Scientist: The target is a rhodanese-like protein from the Bacteroidota/Chlorobiota group: MDITEIRTPKRSKNHMIPNKIGTEPDLVEVDTTWCSIQPMQVAQGVLTVGELEVHHHQKKDLPVIDVRKPDTTGAVSISGSKYIPYDELVERMDELDENNPTIFFCNGPQCPQSSIAIKNLLSAGYPANKILYYRGGMHDWITLGLPVQGSLQGK

The starting nanobody, numbered sequentially along its chain, is: QVQLVESGGGSVQAGGSLRLSCAASGKTSYIYVMGWFRQAPGKEREGVAALETINGRTYYADSVKGRFTVSLDNAKNTVYLQMNSLKPEDTALYYCAAKTPDSNYFDPFEGYQYWGQGTQVTVSA

Computed backbone of the complex, before any changes:
Amino acid sequence: MDITEIRTPKRSKNHMIPNKIGTEPDLVEVDTTWCSIQPMQVAQGVLTVGELEVHHHQKKDLPVIDVRKPDTTGAVSISGSKYIPYDELVERMDELDENNPTIFFCNGPQCPQSSIAIKNLLSAGYPANKILYYRGGMHDWITLGLPVQGSLQGK
Amino acid sequence: QVQLVESGGGSVQAGGSLRLSCAASGKTSYIYVMGWFRQAPGKEREGVAALETINGRTYYADSVKGRFTVSLDNAKNTVYLQMNSLKPEDTALYYCAAKTPDSNYFDPFEGYQYWGQGTQVTVSA
């Protein structure tokens, strides 16, 4: 493994998530050039969760919502997640289950889409204790080799 | 839809100060960044200052660092540009702009979807 290739700074559309390396199936290329990141706590009462909590959440068949816009996802998401774009989420609140917690995520700590979605849900009256923020998003999920739907992009 | 209205432009002598305002209305809760741009006659529009609405982080062009300050009043949905120590080179039409995170693009001066009509700033020698 060439350490310098793992940390090559670059930025482009759909490079906000890790890309596979064609000759290195256990490695991904990551972008480390982020200039802004989202806070650890988006709003009072909203818990921030990691990959273990997402895994346990899915084992209970509880919903995981990808708030990215479909044309910006790179055709890959967390296995079993549902797409509801961040700017449609309030209008589509009837697709959510307020009786159970729901995980919301986007590309990772660099991505403001889930933070904005959560703040708009709260402003519309959605209960904060039913919102879980998966801050690590696709960045951490793919880097850890966790199950995805779709195909990772690579060279 | 987001509408942006600038005000506060005018004429001032070099070394003077002006404060520009930009009132935002409409679906403002999805705005991620508010920015100020300027365009002098015969030149391309350039970024001046920008502010991230969630975390308050600010960005400045090198030519204005230390002289200009961008700030936000969330209660009024209004972004400000305080311009101090003005120079004749600052003479331009100043635009307010806003963007949402549709593109996942993190350059503070790219990807703006909403634009005001501009306010003129003229700095005489």
């Amino acid at each position: 493994m060439d350490i310098t290739e793992i940390r090559t700074p670059k930025r482009s559309k759909n490079h906000m998530i890790p890309n596979k390396i064609g000759t290195e199936p256990d490695l991904v290329e990551v972008d480390t050039t982020w200039c802004s990141i989202q806070p650890m706590q988006v709003a009072q009462g909203v818990l921030t969760v990691g990959e273990l909590e997402v895994h346990h959440h899915q084992k209970k068949d509880l919903p995981v919502i990808d708030v990215r816009k479909p044309d910006t996802t790179g055709a890959v998401s967390i296995s079993g997640s549902k797409y509801i774009p961040y700017d449609e989420l309030v209008e589509r609140m009837d697709e959510l289950d307020e009786n159970n917690p729901t995980i919301f995520f986007c590309n990772g700590p660099q991505c403001p889409q889930s933070s904005i979605a959560i703040k708009n849900l709260l402003s519309a009256g959605y209960p904060a204790n039913k919102i879980l923020y998966y801050r690590g998003g696709m960045h951490d999920w793919i880097t850890l080799g966790l199950p995805v739907q779709g195909s990772l992009q690579g060279k | 839809q987001v509408q942006l209205v600038e005000s506060g432009g005018g004429s001032v002598q070099a070394g003077g100060s002006l404060r520009l305002s930009c009132a935002a209305s409409g679906k403002t809760s999805y705005i991620y960044v508010m920015g100020w741009f300027r365009q002098a006659p015969g030149k391309e529009r350039e970024g001046v200052a920008a502010l991230e609405t969630i975390n308050g982080r600010t960005y400045y062009a090198d030519s204005v660092k230390g002289r200009f300050t961008v700030s936000l009043d969330n209660a009024k949905n209004t972004v400000y540009l305080q311009m101090n120590s003005l120079k004749p080179e600052d003479t331009a039409l100043y635009y307010c702009a806003a963007k949402t995170p549709d593109s996942n693009y993190f350059d503070p001066f790219e990807g703006y979807q909403y634009w005001g009509q501009g306010t003129q700033v003229t700095v005489s020698a």

Colleague: The structures are models, and the effects on binding are estimates untested by experiment.

Scientist: What do S29R and Y30R in CDR1 do alongside D102S in CDR3?

Colleague: They are predicted to weaken binding greatly, with no reliable placement of the nanobody. In the parent sequence, S29 hydrogen-bonds to target N120, Y30 rests against target Y86, D87, I116 and N120, and D102 forms a salt bridge with target K69. Serine cannot keep that bridge, and two long cations may fit poorly, but the effects are inseparable.

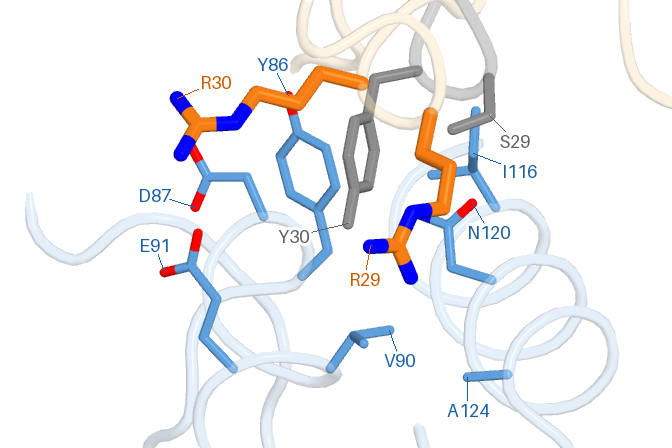
Binder Y30R and S29R near target Y86, D87 and N120, with old side chains gray, new ones orange and target residues blue. Each close-up shows one of several predicted models, with close polar atoms joined by dashes; some don't hold up in repeat predictions, and the text doesn't count them.

Scientist: How about Y32W in CDR1 with N104Y in CDR3?

Colleague: Predicted affinity rises, and this becomes the parent sequence. W32 keeps the contact with target P112 but loses I116. Where N104 only grazed the target, Y104 lies against its M16 and T72. Binder I54, Y105 and F106 also gain contacts, so broader packing may explain the gain.

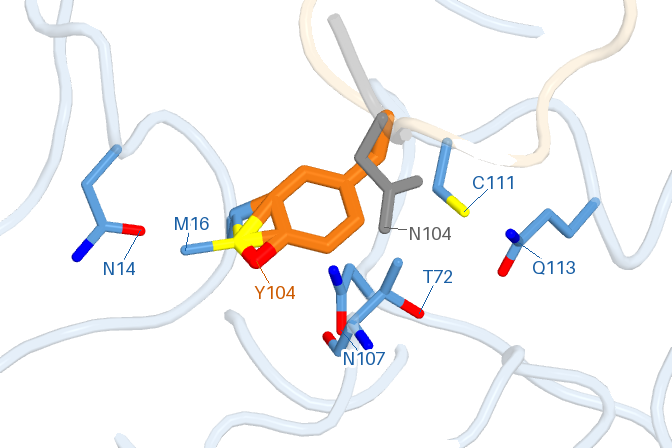
Binder N104Y near target M16, T72 and N107.

Scientist: What if Y30G is paired with R57L in CDR2?

Colleague: That candidate underperforms badly in silico, and its position is uncertain. Glycine removes the ring that covered target Y86 and D87, while leucine cannot make R57's hydrogen bond to the backbone of target C35. Either loss could matter.

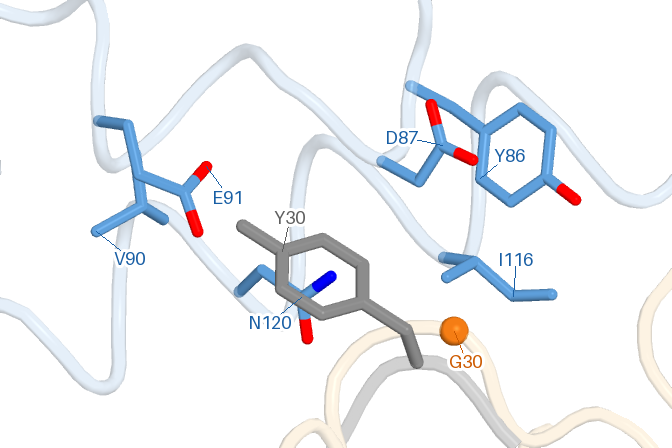
Binder Y30G near target Y86, D87 and I116.

Scientist: And P101I, D102A and F106L, all in CDR3?

Colleague: Predicted affinity falls sharply, with no trustworthy complex. P101 nestles among target Y86, P112, Q113 and I116, where isoleucine may be too bulky. Alanine also forfeits D102's hydrogen bond to target Y86, and leucine replaces the ring lying on target C35 and S36.

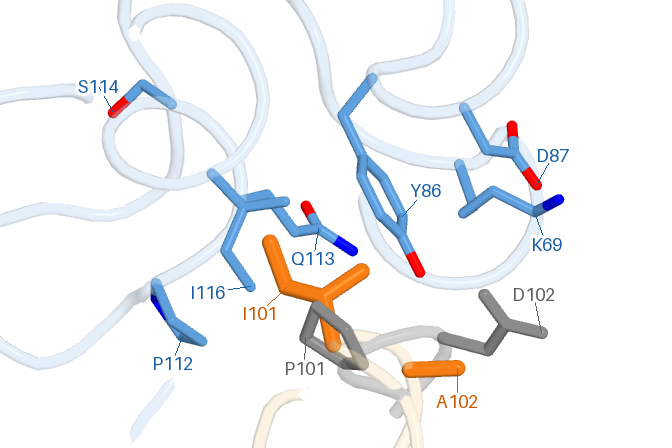
Binder P101I and D102A overlaid on the parent's pose, near target K69, Y86 and P112.

Scientist: What happens with S29Q and P101V?

Colleague: They are predicted to diminish binding greatly, leaving the docking unresolved. Glutamine may overreach serine's hydrogen bond to target N120, and branched valine may sit poorly in proline's niche.

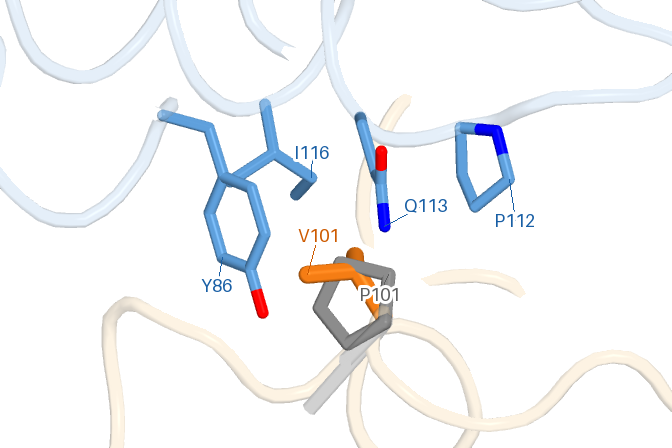
Binder P101V near target Y86, P112, Q113 and I116.

Scientist: Take E52L and R57I in CDR2, plus the reversion Y104N.

Colleague: The candidate underperforms in silico. The aliphatic side chains lose hydrogen bonds to target S36 and C35, and binder I54 lets go of target P39 and I116. N104 trades target M16 and T72 for a hydrogen bond to the H15 backbone, apparently too little compensation.

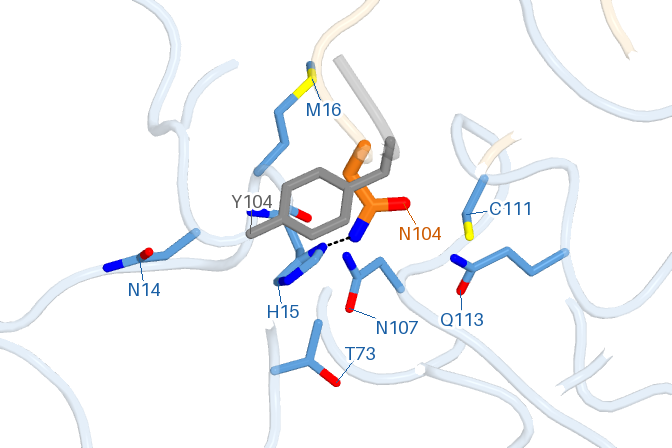
Binder Y104N near target N14, H15 and M16.

Scientist: How do W32L, P101F and Y105Q fare?

Colleague: Predicted affinity drops steeply, and no placement is convincing. The mutations remove W32's ring from target P112 and Y105's from target R11 and H15. Phenylalanine might also crowd the space P101 occupies.

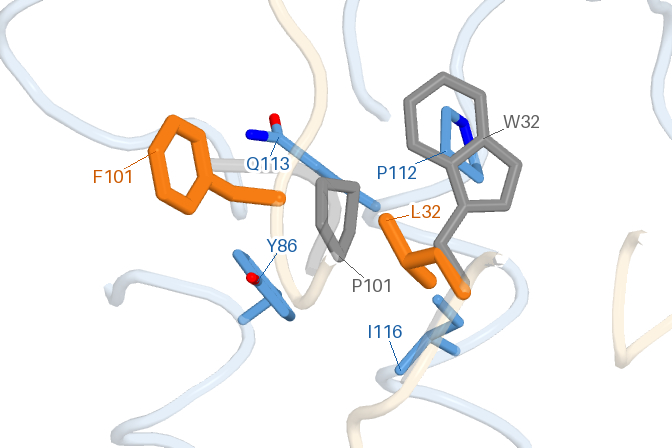
Binder P101F and W32L overlaid on the parent's pose, near target Y86, P112 and I116.

Scientist: What about I54Y in CDR2 with F106H?

Colleague: The pair is predicted to weaken binding. I54 fits against target P39 and I116, whereas tyrosine only skims the surface nearby. H106 leaves target C35 and S36 for P9, M16 and Q110. Despite gains elsewhere, losing isoleucine's nonpolar fit may be costly.

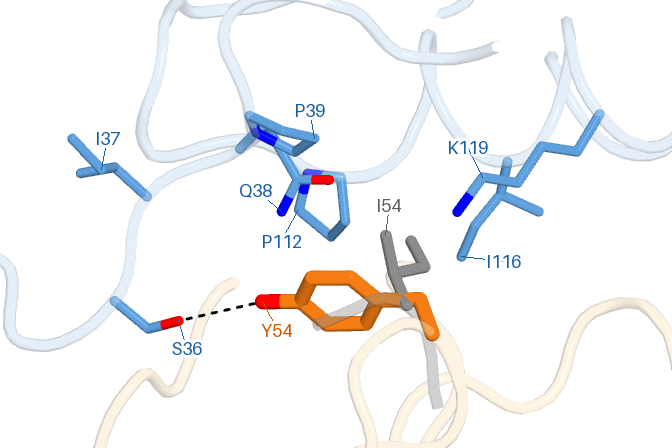
Binder I54Y near target Q38, P39, I116 and K119.

Scientist: Suppose the mutations are Y30H, P101A and Y105G.

Colleague: Predicted affinity is essentially unchanged, so the parent sequence stays. H30 covers less surface but hydrogen-bonds to the backbone of target D87. A101 retains target Y86, P112 and Q113, suggesting that a compact substitute fits. G105 exchanges side-chain packing for a backbone hydrogen bond with target C35. Gains and losses seem to balance.

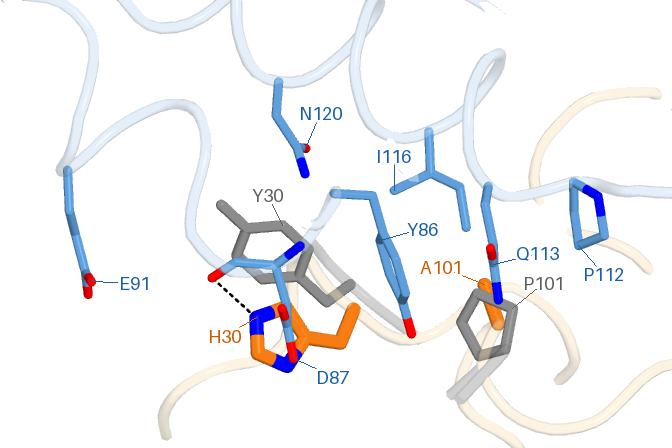
Binder P101A and Y30H near target Y86, D87 and Q113.

Scientist: And E52R, R57K and Y104R?

Colleague: These are predicted to diminish binding severely, with no dependable arrangement. They reverse the charge that hydrogen-bonds to target S36, shorten the side chain reaching target C35, and remove the ring on target M16. Added positive charge may be unwelcome near the target's basic R11 and K13.

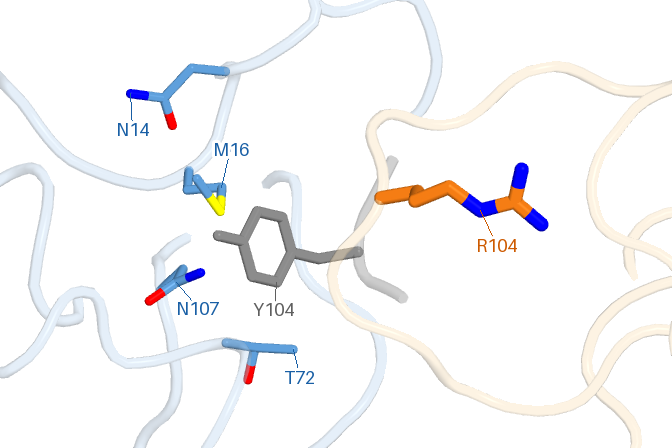
Binder Y104R overlaid on the parent's pose, near target N14, M16 and T72.

Scientist: What comes of Y104G with F106D?

Colleague: They are predicted to boost binding, and both enter the parent sequence. The nanobody shifts. G104 gives up target M16 and T72 for a backbone-to-backbone hydrogen bond with N14. Where F106 merely lay against target C35 and S36, aspartate hydrogen-bonds to their backbones. Binder D102 regains target K69, and binder I54 reaches target K119. Shedding both rings may let the loop settle into better polar contacts.

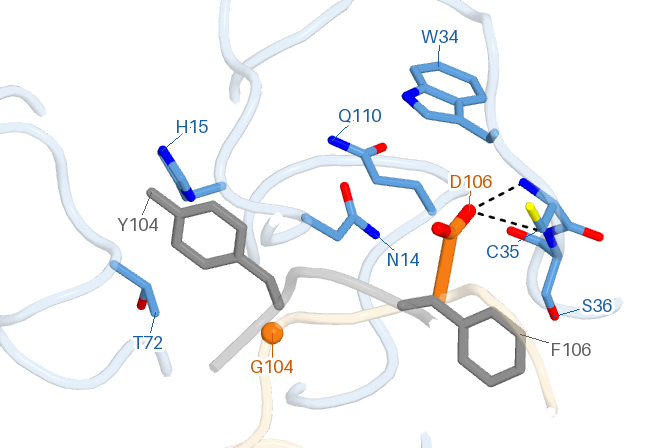
Binder F106D and Y104G near target N14, W34, C35 and S36.

Scientist: How do P101L and D102M compare?

Colleague: They underperform heavily in silico, giving no credible complex. Methionine cannot reproduce D102's salt bridge to target K69 or its side-chain hydrogen bond to Y86. Leucine again puts bulk beside target P112.

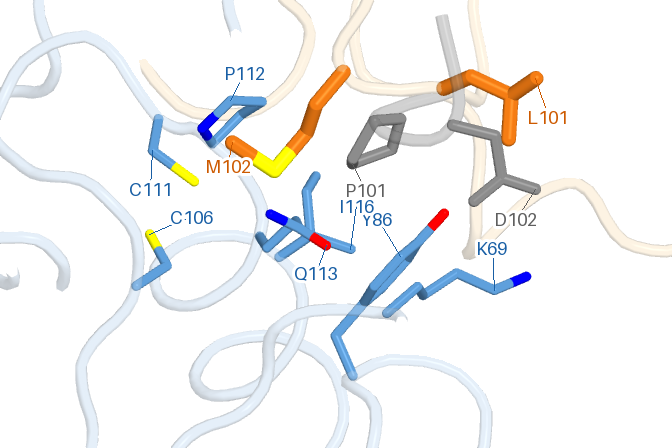
Binder D102M and P101L overlaid on the parent's pose, near target K69, Y86 and P112.

Scientist: What about K27R in CDR1 with P101G?

Colleague: Predicted affinity plunges, and the docking is uncertain. K27 has no stable target contact in the parent sequence, so suspicion falls on glycine, which removes P101's packing and may loosen the loop. That remains an inference.

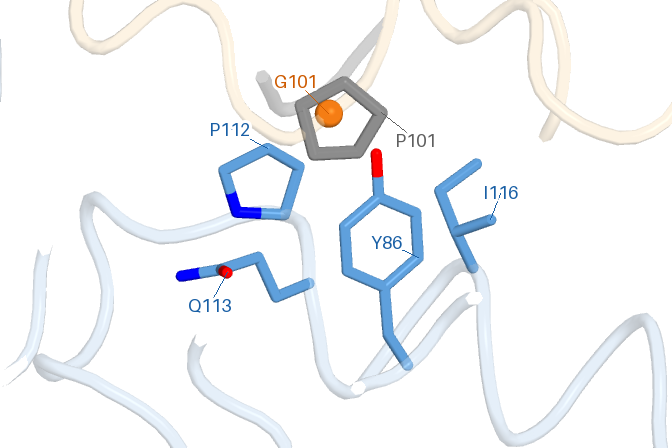
Binder P101G overlaid on the parent's pose, near target Y86, P112, Q113 and I116.

Scientist: Consider R57K and Y59F in CDR2, with G104R.

Colleague: The combination is predicted to weaken binding greatly, without a reliable placement. R57 and Y59 only brush the target around C35, so their contacts explain little. Arginine may disrupt G104's backbone pairing with target N14 or be repelled by the neighboring K13.

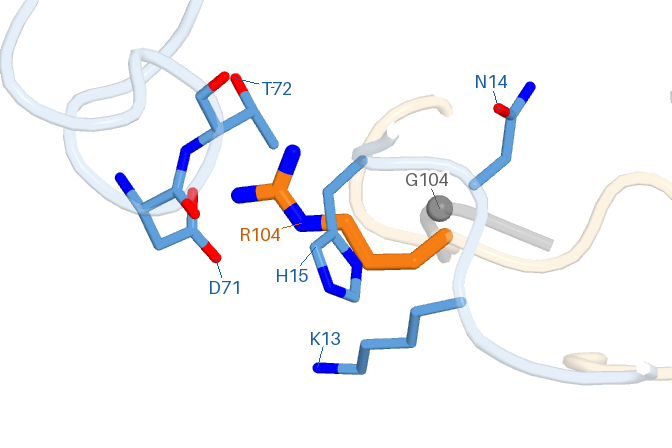
Binder G104R overlaid on the parent's pose, near target K13, N14 and H15.

Scientist: And S29N, Y30L and Y105E?

Colleague: They are predicted to strengthen binding, and all are kept. N29 loses serine's side-chain hydrogen bond to target N120 but preserves the backbone one. L30 still covers target Y86 and D87, though no longer N120. Y105 rested on target S12 and K13, whereas E105 forms salt bridges with R11 and K13. That charge pairing plausibly drives the gain, although it is not isolated.

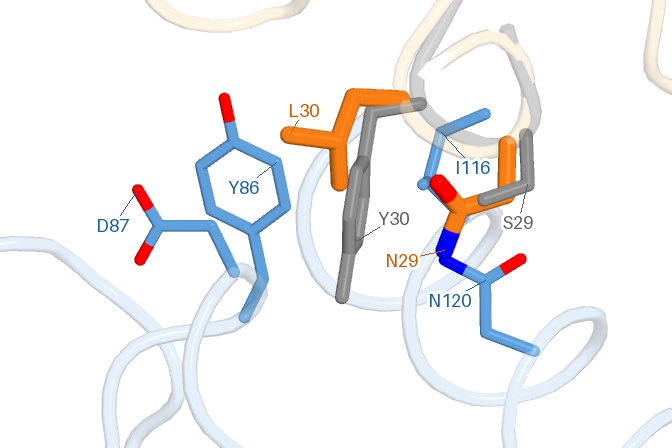
Binder Y30L and S29N near target Y86, D87 and N120.

Scientist: Which design is best overall?

Colleague: This latest one, which far outperforms the start in silico and has a confidently modeled interface. It carries S29N, Y30L, Y32W, N104G, Y105E and F106D: QVQLVESGGGSVQAGGSLRLSCAASGKTNLIWVMGWFRQAPGKEREGVAALETINGRTYYADSVKGRFTVSLDNAKNTVYLQMNSLKPEDTALYYCAAKTPDSGEDDPFEGYQYWGQGTQVTVSA

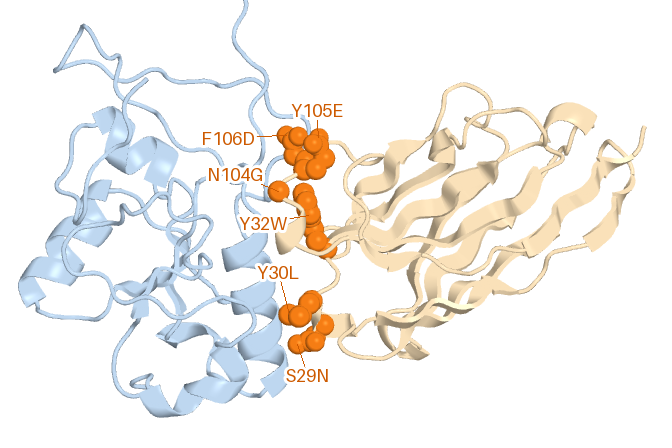
The final complex, with the target pale blue, the binder pale orange and side chains that differ from the start as orange spheres.

Scientist: So what does this target want from a binder?

Colleague: The predictions favor an acidic CDR3, with D102 meeting target K69 and Y86, E105 pairing with R11 and K13, and D106 engaging R11 and the C35 backbone. Glycine at binder position 104 suits backbone pairing with target N14. Binder position 101 favors proline, and may tolerate alanine, against target Y86, P112 and Q113.

They also favor nonpolar packing by binder L30 on target Y86, W32 on P112, and I54 on P39 and I116, with hydrogen bonds from binder position 29 to target N120 and from E52 to target S36.

In the binder, they argue against bulk or glycine at 101, tyrosine at 54, removing the acid at 102, and arginine at 29, 30, 52 or 104. Each warning comes from combined mutations, so individual blame stays uncertain.